Mutating a minibinder against a DUF4280 domain-containing protein

The binder covered a patch of short strands and neighbouring loops on a DUF4280 domain-containing protein from Paenibacillus. This surface offered an exposed strand edge, a cluster of valines and leucines beside a tyrosine, and several charged residues. All structures and binding effects described here were computed, and would need confirming by experiment.

Target sequence: MKATYVVRGTPIRCSCGSAPDVLNLPSSHGVTVKEQPLLNITDCTVGKNIISFGSCNNPNNPGAKEEITTTSWFFFTSTTEIDKAANGMLPCQPVFEPGTRWMQDKEDVLVGGEPVLTEKATLVCKWGGIILMDKKG

Starting binder, 69 residues: QDVDFMALFTDAQLRRLAELGVTVGLDPDGRKLQSYETDDEEEFDEANRIIQRRYREYRRRLAALEAAA

The predicted pose of the binder on its target:
């Protein structure tokens, strides 16, 4: 059976994202498989392990909609709402609560003192996006 | 007085780790280092369990020495 453990550079995707990202690991936990460092379930820090999924289309994102008020002919005022999330205009800026970890069943194999990250792990962004390993096949 | 991490392994354990293509040691800060030539999950899990058990014992002995000082 091929190992299902996650290494640096593994592709990830968000259900609300426009593009995949890759998992980064600036400082190894000291465990490598074929010279590729393994991650653990705490490796979900924005700006360190996870950067961005392009744009966010989740309507629950606080930036999802923007109101624009214009004054038109004869000083009539109109208000237009722009759905930035639906139109790909909202950049993905993932947020996780402090102490957030990847969620998975496997706990018995440790890397860096924490359970090794597996391909079955999931993570939920504060705005409701589900982050998964982006496997081919 | 120090604890020798590698001396905690039996000869059979060291042979098994070698068969599995696994190198184990410590970095200068006392954190365990592990390099695996295999990507097989069952082989990884077997080797990791051997190493983790000896590393826990190593940490226990270090803590006992520090408490006695």

In the starting model, Gln34 and Tyr36 on the binder's second strand paired with the target backbone at Gly30, Thr32 and Lys34. The binder's second helix laid Glu41, Phe44, Asp45, Asn48 and Gln52 across the adjoining surface. This design was the first running best.

The first mutant changed Asn48 to Leu in the second helix, and predicted affinity decreased sharply. Asn48 had rested against target Val109 and hydrogen-bonded to the backbone of Leu110. Leucine's side chain cannot make that bond, a plausible cause, although the mutant could not be placed reliably on the target.

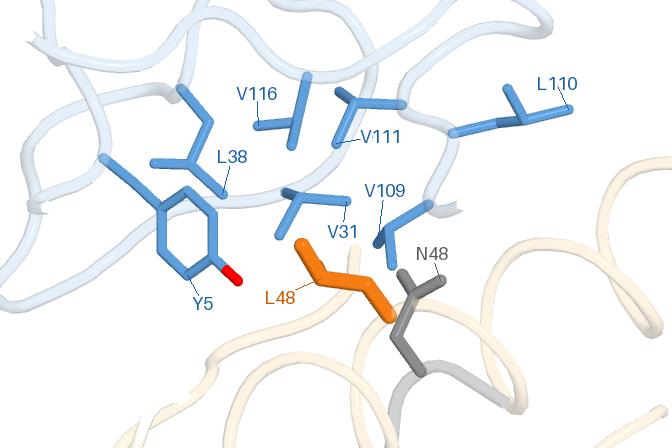
Asn48 to Leu is shown with the old side chain gray, the new one orange, and target residues, including Val109 and Leu110, blue. The close-ups each come from a single predicted structure, whose polar contacts are dashed; the text goes by what most predictions agree on, which may be fewer bonds.

Changing Phe44 to Leu, a helical turn away, was predicted to diminish binding. The ring had touched target Tyr5, Val31, Val33, Leu38 and Val109, whereas leucine reached only Tyr5 and Val33. The smaller side chain probably filled this hydrophobic patch less well. Nearby contacts also shifted, and binder Asn48 lost its hydrogen bond.

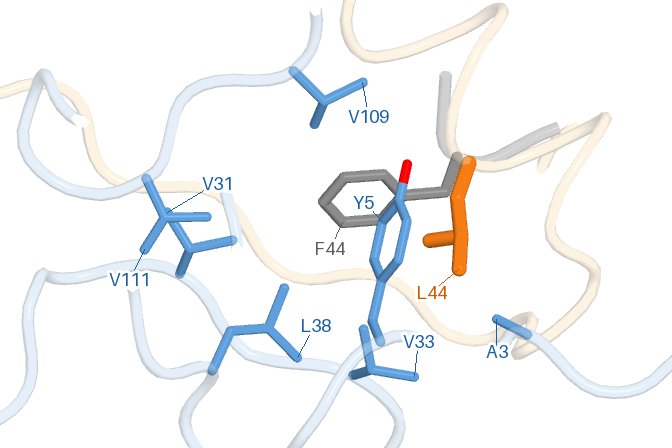
Phe44 to Leu is shown among target residues including Tyr5, Val31, Val33, Leu38 and Val109.

Leu14 to Arg, in the first helix, left predicted affinity about the same and was not kept. Neither side chain made lasting contact with the target. Binder Glu41 lost its hydrogen bond to target Thr4, at no evident cost.

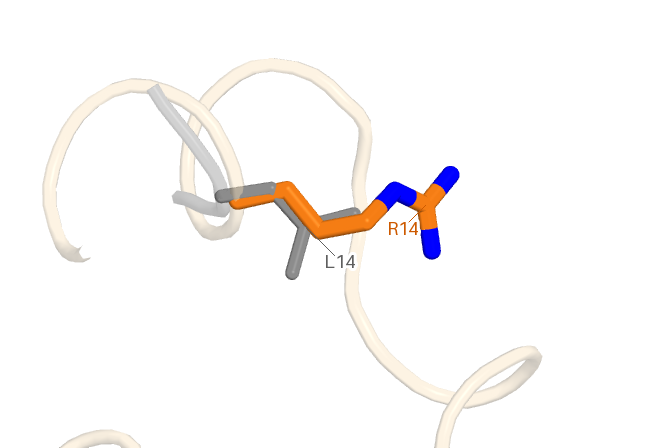
Leu14 to Arg is shown with no target residue near enough to draw.

With Tyr36 changed to Leu in the second strand, the design underperformed badly in silico. The backbone pairing and the contact with target Val33 survived, but leucine missed Val31, and binder Gln52 came away from target Leu110. A branched side chain may have fitted this strand surface less well than a flat ring.

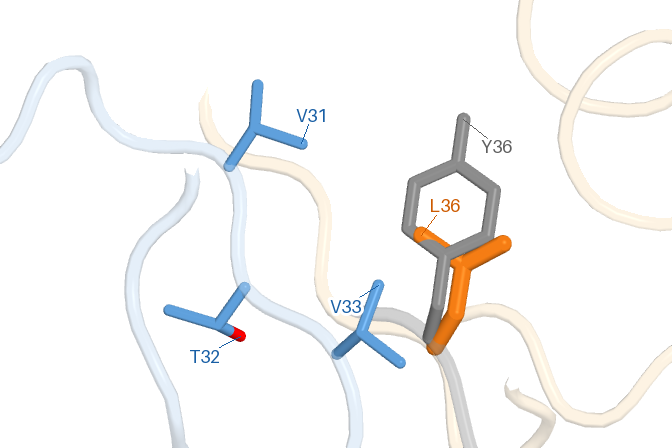
Tyr36 to Leu is shown beside target Val31, Thr32 and Val33.

The next mutant combined Leu33 to Met with Phe44 to Tyr, and predicted affinity fell steeply. Leu33 had lain against target Gly30, and Phe44 in the hydrophobic patch. Burying tyrosine's hydroxyl there could be costly, but no dependable bound structure emerged, and neither mutation could be blamed alone.

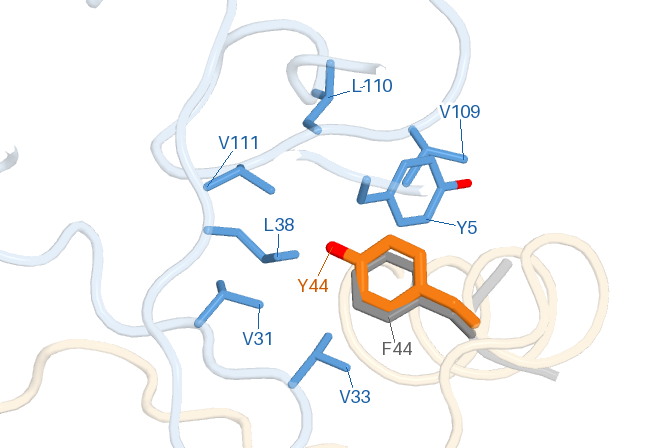
Phe44 to Tyr is shown with target residues including Tyr5, Val31, Val33 and Leu38.

Lys32 to Met, in the second strand, was predicted to boost binding, and this mutant became the running best. Both side chains only grazed target His29 and Gly30, so the contacts did not explain the gain. An uncharged side chain may simply have suited this part of the binder's strand better.

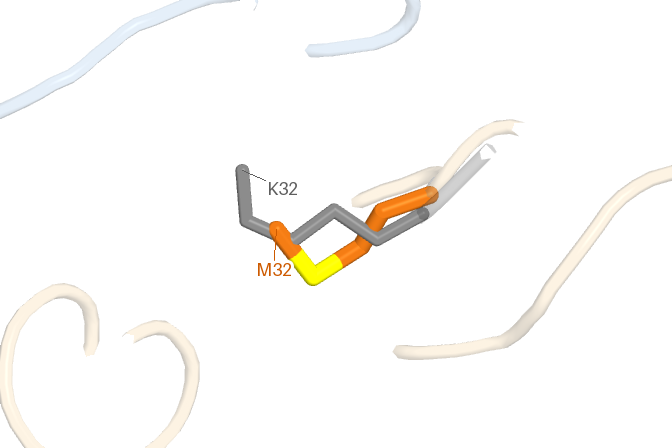
Lys32 to Met is shown with no target residue within drawing range.

On that background, Leu33 to Ile made little difference in silico and was dropped. Isoleucine, which branches closer to the backbone, only brushed target Gly30, suggesting that leucine's closer contact was not essential.

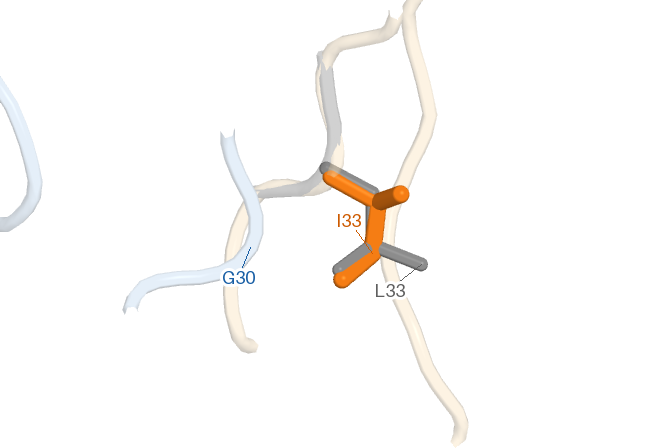
Leu33 to Ile is shown next to target Gly30.

Mutating Gln34 to Phe greatly decreased predicted affinity. Phenylalanine kept the backbone bonds to target Gly30 and Thr32 and the contact with Val31, while binder Ser35 gained a hydrogen bond to Thr32. Nothing in these contacts accounted for the loss.

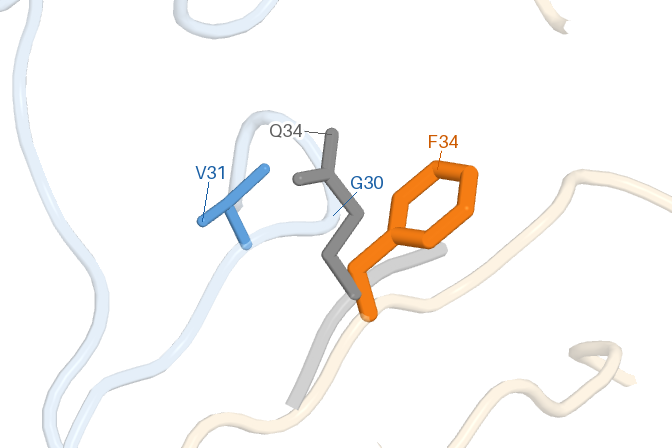
Gln34 to Phe is shown beside target Gly30 and Val31.

Phe44 to Leu together with Asp45 to Gly performed about as well in silico as the running best, which stayed in place. Leucine touched only target Tyr5 and Val109, and glycine gave up aspartate's hydrogen bond to Tyr5 and salt bridge to Lys106. Meanwhile, binder Asp40 and Glu41 gained hydrogen bonds to the backbone of target Met1, and binder Ser35 gained one to target Thr32. These may have offset the losses, a reminder that mutations need not add up simply.

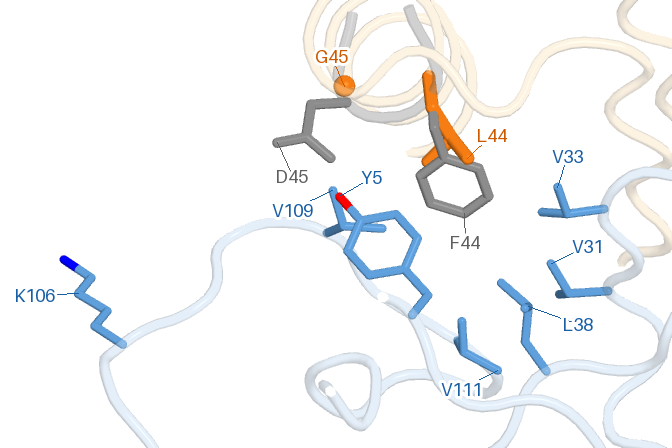
Phe44 to Leu and Asp45 to Gly are shown with target residues including Tyr5, Lys106 and Val109.

Gly25 to Ser, in the first strand, came with Met32 to Leu, and predicted affinity increased. Both were carried forward in the new running best. Position 25 had no persistent target contact before or after, and Leu32 skimmed target His29 and Gly30 as methionine had. Replacing a flexible glycine might have steadied the binder's strand, but the two effects could not be separated.

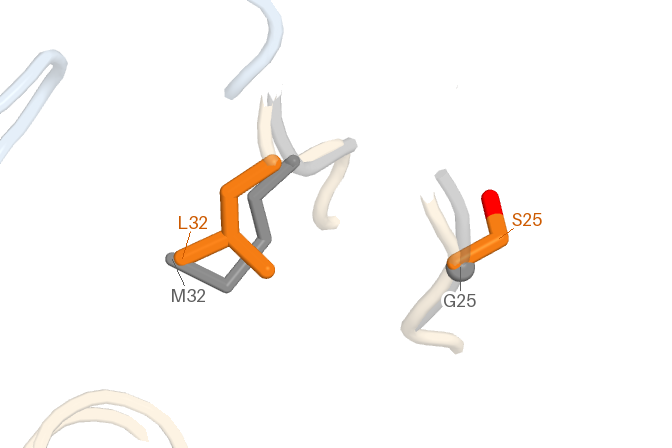
Gly25 to Ser and Met32 to Leu are shown with no target residue close enough to include.

Gln34 to Phe, repeated on this background, was predicted to diminish binding severely. Its own contacts again held, while binder Arg49 lost both a salt bridge to target Asp108 and an unfavorable approach to Lys106. The repeated result suggested that a bulky ring suited position 34 poorly, even with the strand pairing intact.

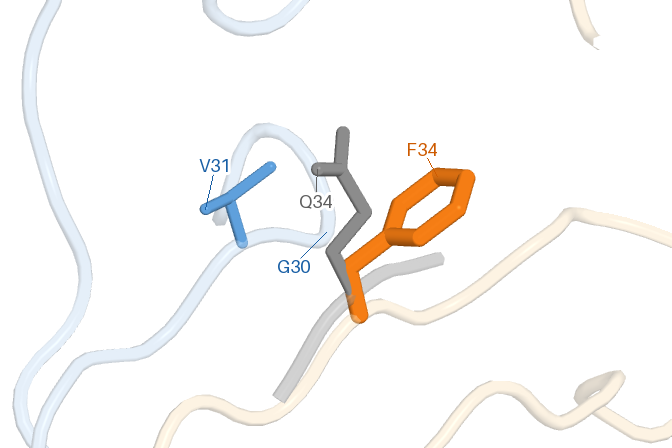
Gln34 to Phe is shown with target Gly30 and Val31.

A mutant changing Glu37 to Val, in the loop after the second strand, underperformed in silico. Either residue made only glancing contact with target Lys34. Losing a negative charge near that lysine may have mattered, although no salt bridge had been seen between them.

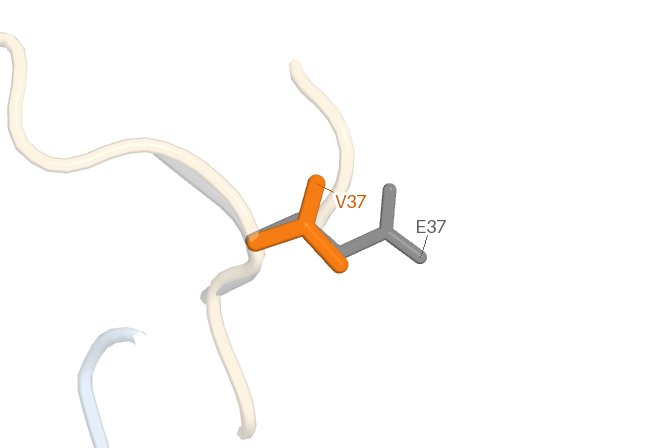
Glu37 to Val is shown with no target residue near enough to appear.

When Asp45 was changed to Gln, predicted affinity decreased markedly. Glutamine kept the hydrogen bond to target Tyr5 but lost the salt bridge to Lys106 and the contact with Val109. Binder Glu41 also lost its bridge to Lys106, and binder Asn48 its hold on target Val109 and Leu110. Since glycine had been tolerated here alongside Leu44, the longer side chain may have unsettled the helix's fit, beyond merely removing a charge.

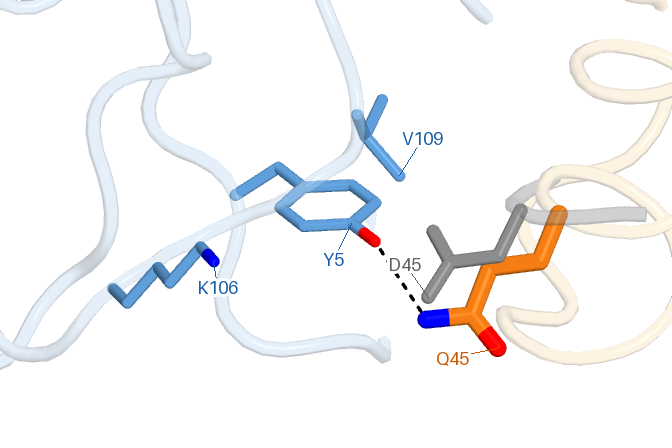
Asp45 to Gln is shown near target Tyr5, Lys106 and Val109.

Pairing Thr38 to Gly with Asn48 to Leu was predicted to weaken binding greatly. Thr38, in the loop, had scarcely reached target Val33, and the mutant gave no trustworthy bound arrangement. Asn48 to Leu had fared similarly alone, so it was probably sufficient to cause the loss.

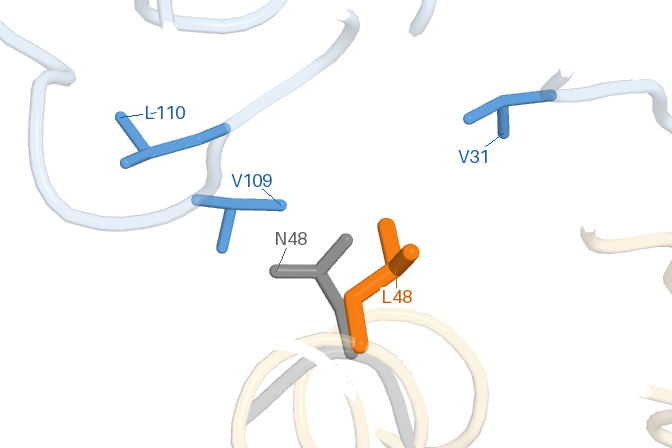
Asn48 to Leu is shown beside target Val31, Val109 and Leu110.

Phe44 to Glu brought a large decrease in predicted affinity. Glutamate still met target Tyr5 and Val33 but lost Val31, Leu38 and Val109, and binder Asp45 moved near the like charge of target Asp108. Taking a carboxylate out of water is costly, and this largely nonpolar patch probably offered little in return.

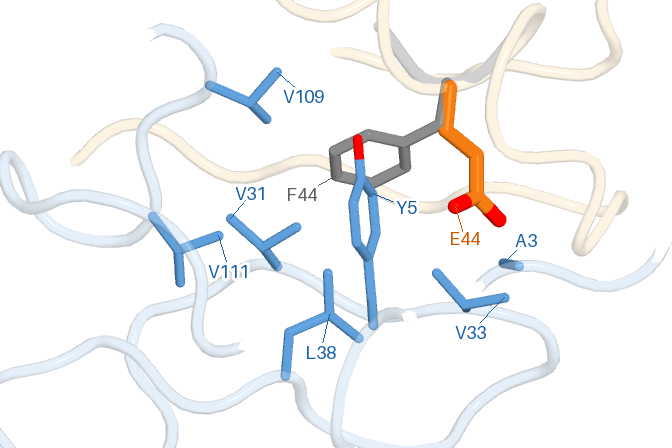
Phe44 to Glu is shown amid target residues including Tyr5, Val31, Val33, Leu38 and Val109.

Gln34 to Asn combined with Asp45 to Ala underperformed by a wide margin in silico. Asparagine preserved the strand contacts, but alanine lost the bonds to target Tyr5 and Lys106 and hardly reached Val109. Binder Arg49 also parted from target Asp108 and Lys106. The lost polar bonds may have contributed, though neither mutation was tested alone.

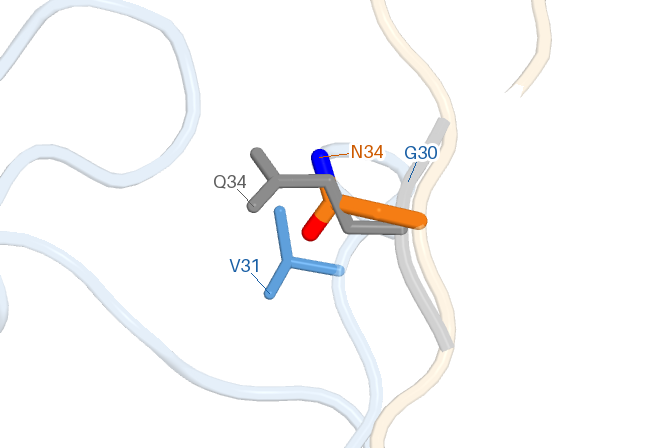
Gln34 to Asn is shown next to target Gly30 and Val31.

Gln34 to Glu with Tyr36 to His left predicted affinity essentially unchanged and was not adopted. Glutamate retained glutamine's contacts, and histidine kept the backbone pairing and target Val33, although binder Glu41 and Arg49 lost their salt bridges. Histidine missed target Val31 just as leucine had, so that contact alone was unlikely to explain leucine's result. A flat ring may have mattered more.

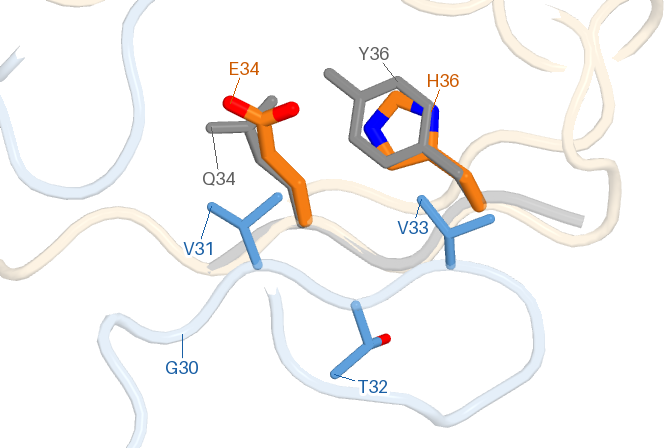
Gln34 to Glu and Tyr36 to His are shown along target Gly30, Val31, Thr32 and Val33.

The overall best design differed from the start by Gly25 to Ser and Lys32 to Leu, and far outperformed it in silico. Its confidently modelled interface kept the strand pairing and central helix contacts. Binder Arg31 also hydrogen-bonded to the backbone of target Ser28 and His29, and binder Glu41 and Arg49 formed salt bridges with target Lys106 and Asp108, respectively.

Final binder: QDVDFMALFTDAQLRRLAELGVTVSLDPDGRLLQSYETDDEEEFDEANRIIQRRYREYRRRLAALEAAA

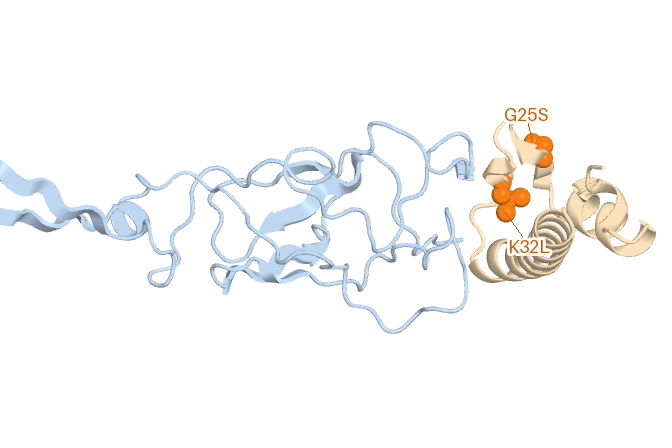
The final complex is shown with the target pale blue, the binder pale orange, and the changed side chains, Ser25 and Leu32, as orange spheres.

For this target, the predictions favored a binder strand paired with the target backbone through positions 34 and 36, with glutamine at 34 and tyrosine at 36, or glutamate and histidine together. On the helix, they favored Phe44 in the hydrophobic patch, a short acidic Asp45 facing target Tyr5 and Lys106, and the amide of Asn48 reaching the backbone of target Leu110. The gains came outside this core, from a nonpolar residue at binder position 32, with Ser25 possibly helping. The predictions argued against phenylalanine at 34, leucine at 36 or 48, valine at 37, glutamine at 45, and either glutamate or a lone change to leucine at 44.